Q: The target is the transcriptional regulator MntR from Alphaproteobacteria: MTEHDTPPTEISPTEQAGRFARAREKQSMAILEDYVEMIGDLIAMHGEARVADIAERMGVAHPTATKAVARLKREGLATSRPYRGVFLTDKGEALANWVRVRHRTVVDLLIAVGVPQETAEADAEGIEHHVSRRTLKAFEAYLTDK

The starting antibody Fv, numbered sequentially along each chain, is: VH: QVQLQESGPGLVKPSETLSLTCTVSGGRRFFSIDYWGWIRQPPGKGLEWIGSIEYSGRAGYNPSLKSRVTISVDTSKNQFSLKMNSMTAADTAVYYCARGRLSFPDDDPYGLVLYVDYWGQGTLVTVSS VL: QSALTQPPSVSGAPGQRVAISCTGSSANIGKDVSVHWYQQLPRTAPKLLIYGNKNRPSGVPDRFSGSQSGTSASLVITGLQPEDEADYFCQSYTHGKLHLVFGTGTKVTVL

Predicted complex (target, then binder):
């Protein structure tokens, strides 16, 4: 097959812009998911999630974490209380649980194919946002009693 | 198939602590997506969820029982346990250990399906002087 | 900790159809929270009968079916058999909390 002899199909500027916009939205959603998961973890471990602790664990400056929390509030995923820190709404807790289950499913799959625990945790962080629902269900099926 | 077996005392004195262990055998033992739980049933009555724990040690408890219940997991022994303090006659029940399944539904983008797919045979715990 | 509401009992003759309702709040039954059903034969542990509103595990006869609409779910038994005489419990969870919530239970009597 001689791919080099066929001119590439031209994408309209509108179509090309649309593809980049969808990619930016996916990255933006991934960031939102990471913050929701982190807040859920902090509450489970420490009973509270303060913006300073969120910033430290996310590896970002305090103003960056503040902006992220404000976005979560606008999306209906989080609330905050004076002197008590950040809390998840029912919608936010549902998303945090879903993201956590996805993370654990990817980690378990990597371990099942021979990846050591620490490496599986790190690699799962890098790939989990790109794993489709169909793939997650296949991982789940592989991991269940058979 | 996964099999669950409760063990522990059948008789507990009022105000004392109940301690039960569930031994998991068969299947793939502990995965982080599974929940391991305790459910009780007073004689002639319905089912009450006590609490559940996942592989990581993250636990959830029935709010009405939370102050006196601890669930723990020992993956090296394929076991999880229930400790319930301050037992009273109202706590007399059959206690079941159970495996809960969390899975991803086809038609719900961020939903989870949470159900119990395996039950132990149950152990009667009587609280009596 | 709201229990899901079920009728205390239903009855039918062999071969007939019975239905058991399960009603909850929108936090416990809705498009984001599915309902599961368990059969408990006398003096035995409960056994999974239906999961994810309508799915039957291997070994459950097709005369058992489930559905969900709004904040209600239903278990239907067609071709009622004497061995179907048991207690039936629905189960969901509190959305966002992953706390299991059981129904009040329904005794099915085969006449």
């Amino acid at each position: 097959m001689t791919e080099h002899d066929t001119p590439p199909t031209e994408i309209s500027p509108t179509e090309q812009a649309g593809r980049f916009a969808r990619a930016r939205e996916k990255q933006s959603m991934a960031i939102l998911e990471d913050y929701v998961e982190m807040i859920g973890d902090l509450i489970a471990m420490h009973g509270e999630a303060r913006v300073a602790d969120i910033a430290e664990r996310m590896g970002v400056a305090h103003p960056t974490a503040t902006k992220a929390v404000a976005r979560l509030k606008r999306e209906g995923l989080a609330t905050s209380r004076p002197y008590r820190g950040v809390f998840l709404t029912d919608k936010g807790e549902a998303l945090a649980n879903w993201v956590r289950v996805r993370h654990r499913t990817v980690v378990d799959l990597l371990i099942a194919v021979g990846v050591p625990q620490e490496t599986a945790e790190a690699d799962a962080e890098g790939i989990e946002h790109h794993v489709s629902r169909r793939t997650l269900k296949a991982f789940e099926a592989y991991l269940t009693d058979k | 198939q996964v099999q669950l077996q409760e063990s522990g005392p059948g008789l507990v004195k009022p105000s004392e602590t109940l301690s039960l262990t569930c031994t998991v055998s068969g299947g793939r033992r502990f995965f982080s997506i599974d929940y391991w739980g305790w459910i009780r049933q007073p004689p002639g009555k319905g089912l009450e969820w006590i609490g559940s724990i996942e592989y990581s040690g993250r636990a959830g408890y029935n709010p009405s029982l939370k102050s006196r219940v601890t669930i723990s997991v020992d993956t090296s022994k394929n076991q999880f346990s229930l400790k319930m303090n301050s037992m009273t006659a109202a706590d007399t029940a059959v206690y079941y250990c159970a495996r809960g399944r969390l899975s991803f539904p086809d038609d719900d983008p961020y939903g989870l399906v949470l159900y119990v797919d395996y039950w132990g045979q149950g152990t009667l715990v009587t609280v009596s002087s | 900790q709201s229990a899901l509401t079920q009728p205390p009992s239903v009855s039918g003759a062999p071969g007939q159809r019975v239905a058991i309702s399960c009603t909850g709040s929108s936090a416990n039954i809705g498009k984001d929270v599915s309902v599961h059903w368990y059969q408990q034969l006398p003096r035995t542990a409960p056994k999974l009968l239906i999961y994810g509103n309508k799915n039957r595990p291997s070994g459950v006869p097709d005369r058992f079916s489930g559905s969900q609409s709004g904040t209600s779910a239903s278990l239907v038994i067609t071709g009622l058999q004497p061995e179907d005489e048991a207690d039936y419990f629905c189960q969901s969870y509190t959305h966002g909390k992953l706390h299991l919530v059981f129904g009040t239970g329904t005794k099915v009597t085969v006449l």

A: All structures and binding effects discussed here are computed predictions, not experimental observations.

Q: What happens with threonine in place of VH Arg58, histidine in place of VH Asp108 and tyrosine in place of VH Leu112?

A: Arg58 forms a salt bridge with target Asp41, Asp108 grazes target Arg133, and Leu112 rests against target Asn97, Trp98 and Val101. The predicted loss is large, with no reliable pose. A broken salt bridge or crowding by tyrosine could be responsible.

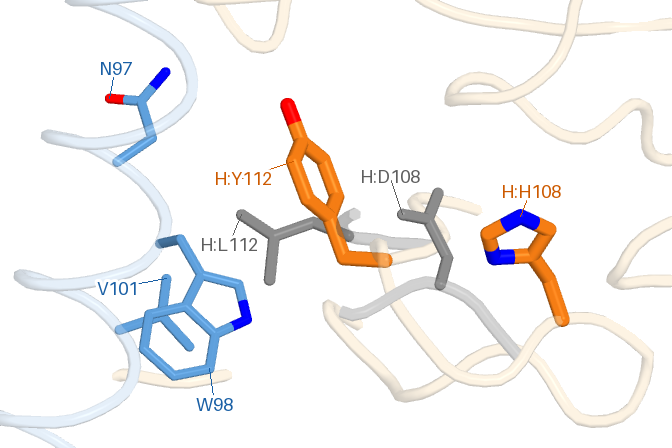
VH Tyr112 and His108 are overlaid on the parent pose with target Asn97, Trp98 and Val101 (old side chains gray, new orange, target blue). Here and below, any dashes link polar atoms that lie close in one sampled model; the text counts only contacts that most of the models share.

Q: And histidine in place of VH Arg99, with tyrosine in place of VH Asp108?

A: Arg99 has no lasting contact, and Asp108 only brushes target Arg133. Predicted binding is essentially unchanged, and only gains carry forward, so the parent sequence stays. Tyr108 adds a backbone hydrogen bond to Arg133, perhaps offsetting one that VH Ser32 loses to target Arg104.

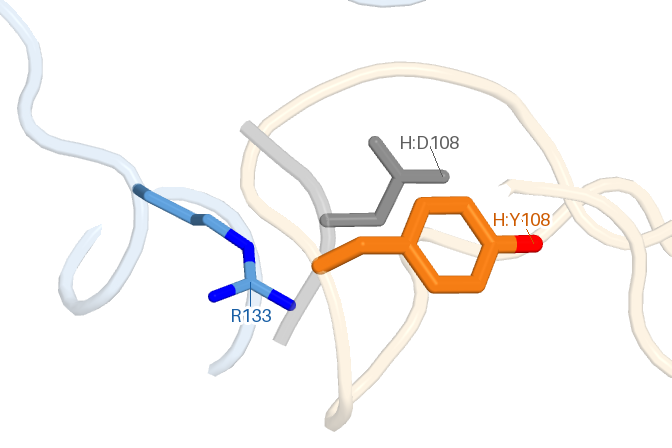
Tyrosine replaces VH Asp108 beside target Arg133.

Q: What about arginine in place of VH Ser32, tryptophan in place of VH Tyr35 and arginine in place of VH Phe104?

A: Ser32 hydrogen-bonds to target Arg104 and Asp108, and Tyr35 skims target Arg100. Phe104 nestles among target Trp98, Val101, Thr105 and Leu136. This is a much poorer predicted binder, without a dependable pose. That largely nonpolar patch probably disfavors a charge.

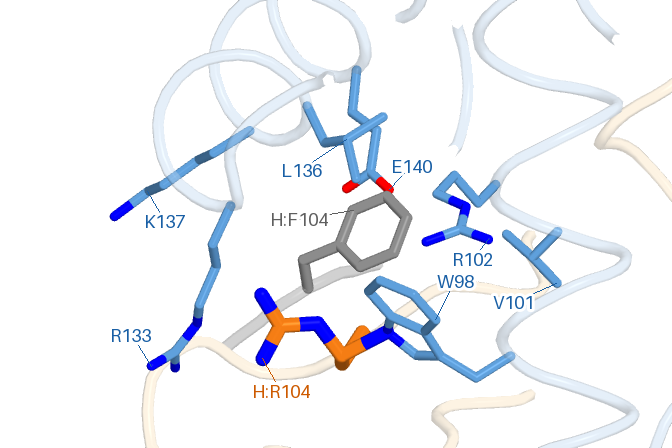
Arginine replaces VH Phe104, shown with target Trp98, Val101 and Leu136.

Q: Suppose tryptophan in place of VH Tyr35 comes with glutamate in place of VH Phe104?

A: Changing these rings, one near target Arg100 and one on the nonpolar patch, is predicted to destabilize the complex greatly. No clear pose emerges. Neither charge seems to suit the patch, though both variants also carry VH Trp35.

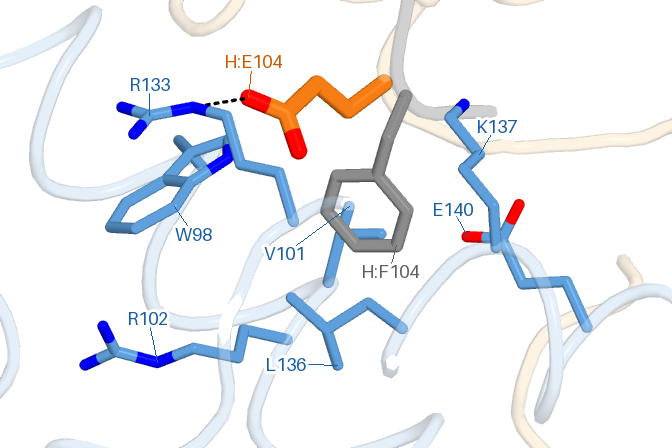
Glutamate replaces VH Phe104, shown with target Trp98, Val101 and Leu136.

Q: How about tyrosine in place of VH Phe31, valine in place of VH Ile33 and asparagine in place of VH Glu54?

A: Phe31 touches target Asp108, Ile33 meets target Arg104 and Thr105, and Glu54 pairs with target Arg100. The result is a predicted loss. Tyr31 adds target Leu143, Val33 trades Thr105 for target Val101, and neutral Asn54 gives up the salt bridge, plausibly the main cost.

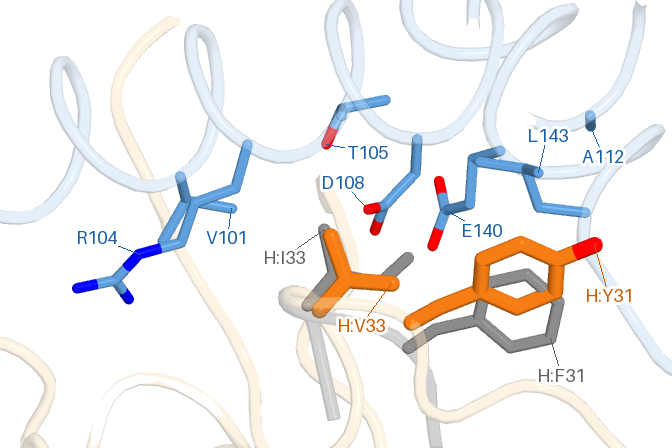
The new VH Val33 and Tyr31 appear with target Val101, Arg104, Asp108 and Leu143.

Q: What follows from tryptophan in place of VH Ser32, tyrosine in place of VH Ser103 and glutamine in place of VL Gly96?

A: Ser32 bonds to target Arg104 and Asp108, Ser103 touches target Glu140, and Gly96's backbone bonds to target Asn97. The variant is a poorer predicted binder. Trp32 reaches target Val107 and Gln96 reaches target Asp90, but losing Ser32's side-chain bonds and Ser103's contact may outweigh the additions.

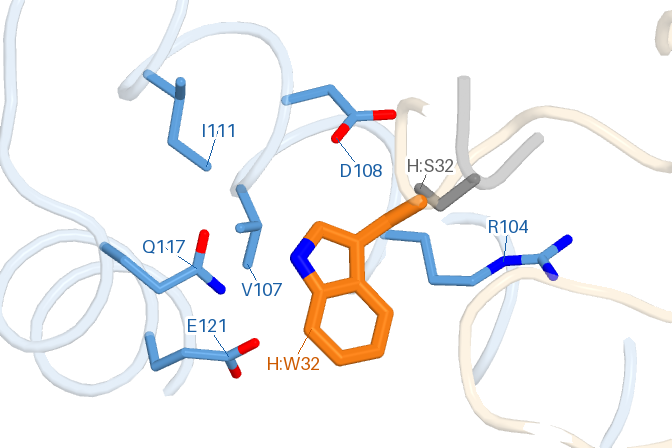
Tryptophan replaces VH Ser32 beside target Arg104, Val107 and Asp108.

Q: And tyrosine in place of VH Arg28, glutamine in place of VH Phe104 and glutamate in place of VH Asp108?

A: Arg28 lightly contacts target Tyr142 through Asp145, Phe104 covers the nonpolar patch, and Asp108 grazes target Arg133. The predicted loss is large and the pose uncertain. Even an uncharged polar group seems a poor substitute for the ring.

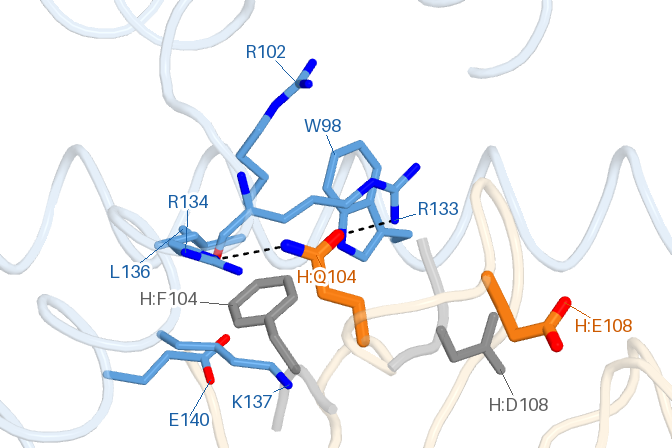
The new VH Gln104 and Glu108 appear with target Trp98, Arg133 and Leu136.

Q: What of histidine in place of VH Arg28, threonine in place of VH Ser103 and arginine in place of VH Phe104?

A: The originals meet the target's C-terminal end, Glu140 and nonpolar patch, respectively. The substitutions are predicted to destabilize the complex severely. No trustworthy pose results, and the missing ring is again the likeliest cause.

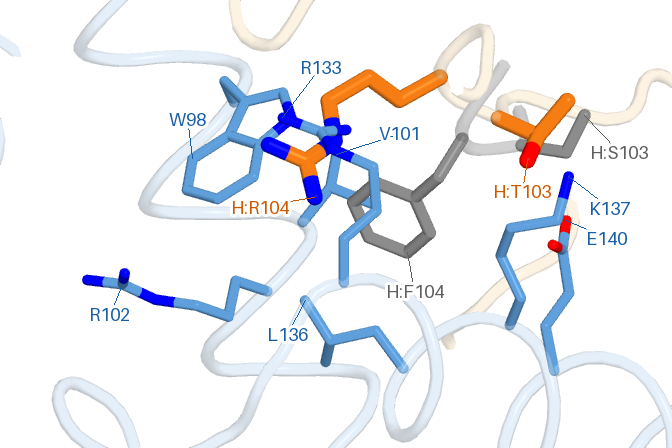
The new VH Arg104 and Thr103 are overlaid on the parent pose with target Trp98, Leu136 and Glu140.

Q: How does the Fv fare with methionine in place of VH Ser103, tyrosine in place of VH Phe104 and aspartate in place of VL Gly96?

A: These positions contact the target's Glu140, nonpolar patch and Asn97, respectively. The Fv becomes a far poorer predicted binder and cannot be placed reliably. The patch may reject even an added hydroxyl, or target Asp90 and Glu93 may repel the aspartate.

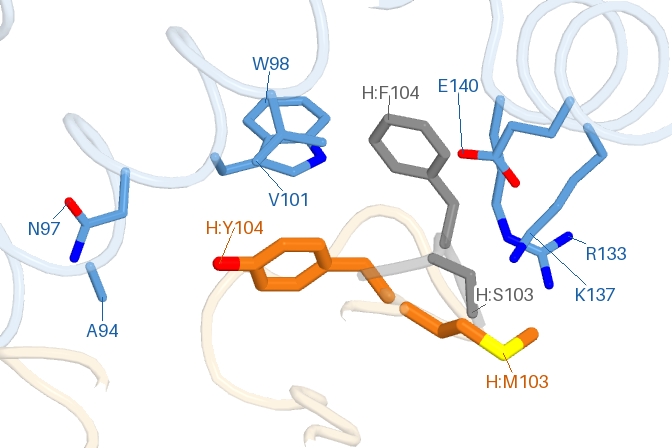
The new VH Tyr104 and Met103 appear with target Trp98, Val101 and Glu140.

Q: What about aspartate in place of VH Tyr110 and proline in place of VL Leu98?

A: Tyr110 leans on target Leu95 and Trp98, and Leu98 on target Asn97. A large predicted loss follows, with the pose unresolved. Charge beside nonpolar residues could be costly, as could a proline-distorted loop.

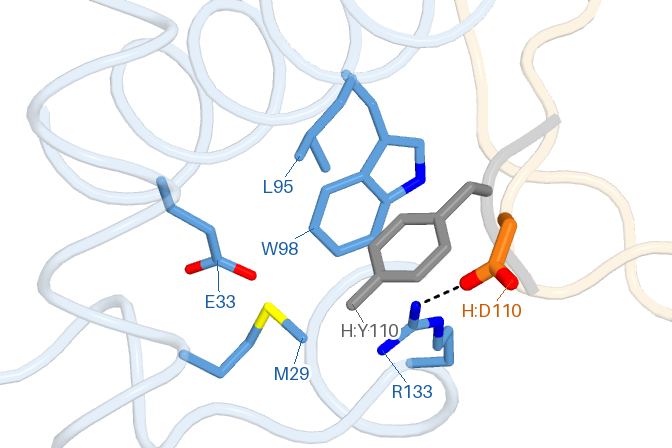
Aspartate replaces VH Tyr110, shown with target Leu95 and Trp98.

Q: And proline in place of VH Asp106, with phenylalanine in place of VL Gly96?

A: Asp106 forms a salt bridge with target Lys137, and Gly96 bonds to target Asn97. This pair is predicted to destabilize the complex. Both interactions vanish, and Pro106's backbone bond to target Arg133 and Phe96's contact with target Asp90 apparently cannot compensate.

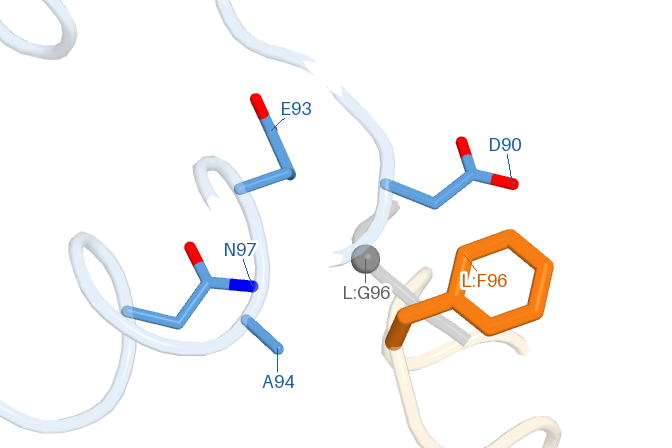
Phenylalanine replaces VL Gly96 near target Asp90 and Asn97.

Q: What comes of arginine in place of VH Gly27, tyrosine in place of VH Phe31 and valine in place of VL His95?

A: Gly27 has no stable partner, Phe31 touches target Asp108, and His95 skims target Ala94. Predicted binding holds about level, and the parent sequence is retained. Tyr31 adds target Leu143, while Arg27 stays free and Val95 grazes target Asp90, suggesting tolerant positions.

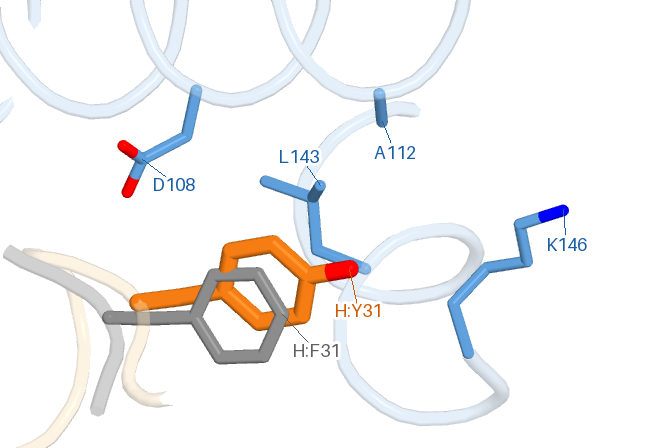
Tyrosine replaces VH Phe31 beside target Asp108 and Leu143.

Q: And aspartate in place of VH Phe104, glycine in place of VH Asp108 and aspartate in place of VL Gly96?

A: Phe104 fills the nonpolar patch, Asp108 brushes target Arg133, and Gly96 bonds to target Asn97. This is a much poorer predicted binder with no settled pose. Both new aspartates probably face unfavorable surroundings, one nonpolar and one acidic.

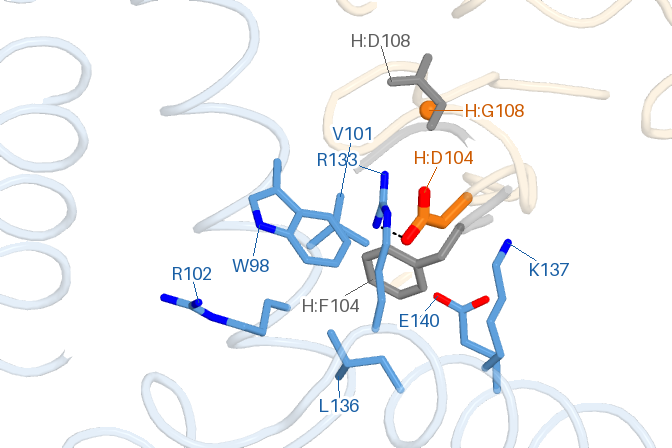
The new VH Asp104 and Gly108 appear with target Trp98, Arg133 and Leu136.

Q: How about valine in place of VH Tyr110 and serine in place of VL Gly96?

A: Tyr110 lies against target Leu95 and Trp98, and Gly96 bonds to target Asn97. This brings a predicted gain and becomes the parent sequence. Ser96 keeps the backbone bond and adds a hydrogen bond to target Asp90. Val110 makes only glancing contacts, but VH Pro105 settles against Trp98, while VH Ser32 loses some bonding. Serine's small hydroxyl plausibly helps, although neither substitution is tested alone.

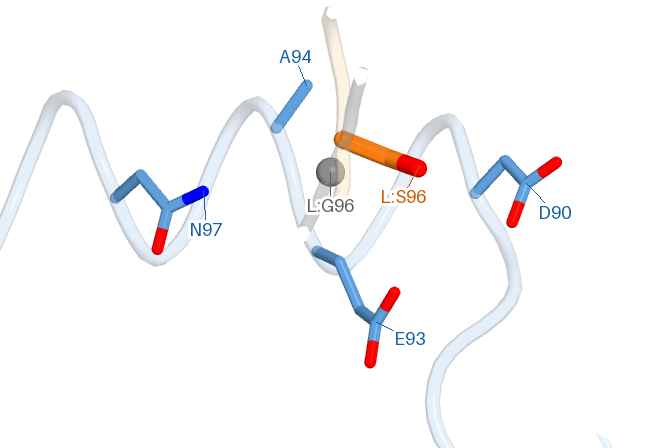
Serine replaces VL Gly96 beside target Asp90 and Asn97.

Q: What about leucine in place of VH Phe104 and phenylalanine in place of VL Leu98?

A: Phe104 now contacts target Arg102 as well as the patch, and Leu98 touches target Asn97. The pair is predicted to destabilize the complex greatly, leaving no convincing pose. Leucine may underfill the patch, or Phe98 may crowd Asn97.

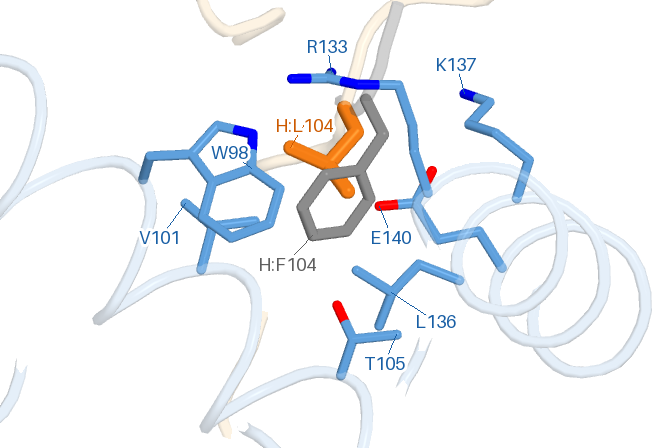
Leucine replaces VH Phe104, shown with target Trp98, Val101 and Leu136.

Q: And methionine in place of VH Phe31, threonine in place of VH Ser56 and glutamate in place of VH Arg101?

A: Of these, only Arg101 has a lasting contact in this parent sequence, a hydrogen bond to target Thr144. The predicted loss is large. Glu101 forms salt bridges with target Arg133 and Lys137 in a different pose, so the charge reversal may pull the Fv out of position.

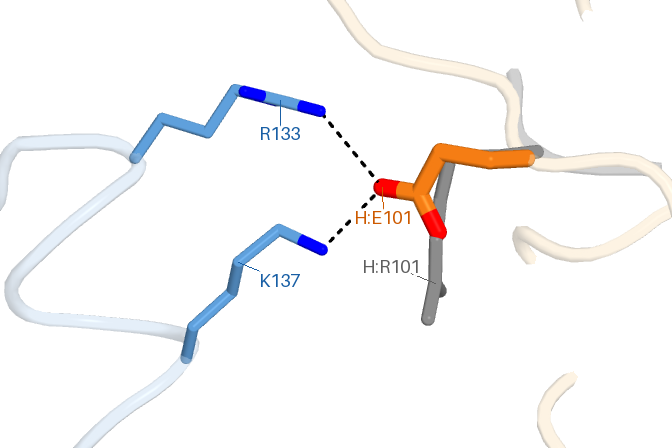
Glutamate replaces VH Arg101 beside target Arg133 and Lys137, with the parent overlaid on the new pose.

Q: What happens with tyrosine in place of VH Asp34, glutamate in place of VH Tyr35 and valine in place of VH Leu102?

A: Asp34 has no stable partner, Tyr35 now hydrogen-bonds to target Arg100, and Leu102 touches target Val101. The variant is a better predicted binder and becomes the parent sequence. Tyr34 bonds to the backbone of target Asp145, Glu35 loses contact, and Val102 keeps Val101. VH Ser32 also gains bonds to target Thr105 and Asp108. The added hydrogen bonds may explain the gain, but no single substitution can be credited.

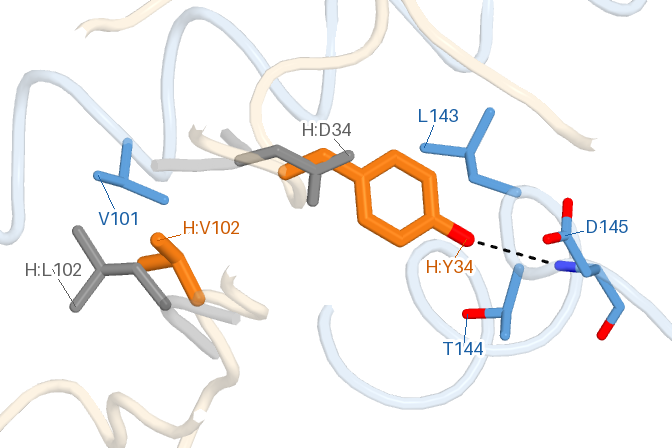
The new VH Val102 and Tyr34 appear with target Val101 and Asp145.

Q: Which design is best overall?

A: That last variant, a far better predicted binder than the start, carries VH Tyr34, Glu35, Val102 and Val110 with VL Ser96: VH: QVQLQESGPGLVKPSETLSLTCTVSGGRRFFSIYEWGWIRQPPGKGLEWIGSIEYSGRAGYNPSLKSRVTISVDTSKNQFSLKMNSMTAADTAVYYCARGRVSFPDDDPVGLVLYVDYWGQGTLVTVSS VL: QSALTQPPSVSGAPGQRVAISCTGSSANIGKDVSVHWYQQLPRTAPKLLIYGNKNRPSGVPDRFSGSQSGTSASLVITGLQPEDEADYFCQSYTHSKLHLVFGTGTKVTVL

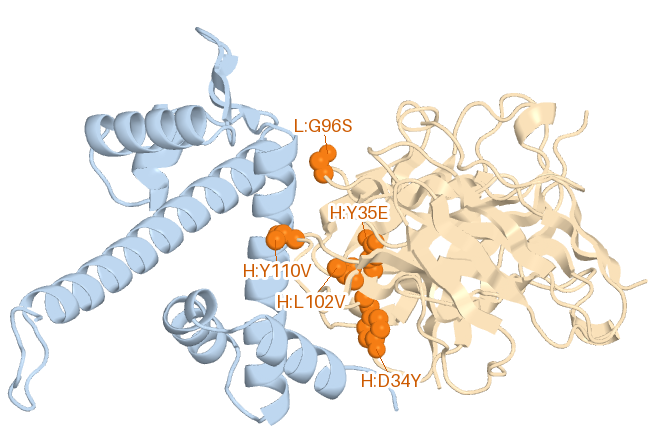
The final complex shows the target in pale blue, the binder in pale orange and the substituted side chains as orange spheres.

Q: What does this target want from a binder?

A: The predictions favor phenylalanine at VH 104, against target Trp98, Val101 and Leu136, with nonpolar VH Val102 and Leu112 nearby. Every variant replacing that ring shows a large predicted loss, though each has other substitutions too. Around this core, they favor salt bridges from VH Glu54, Arg58, Arg101 and Asp106 to target Arg100, Asp41, Glu140 and Lys137, respectively, and small hydrogen-bonding serines at VH 32 and VL 96. They argue against removing those charges, putting bulky residues at either serine, or placing aspartate at VH 110 or VL 96.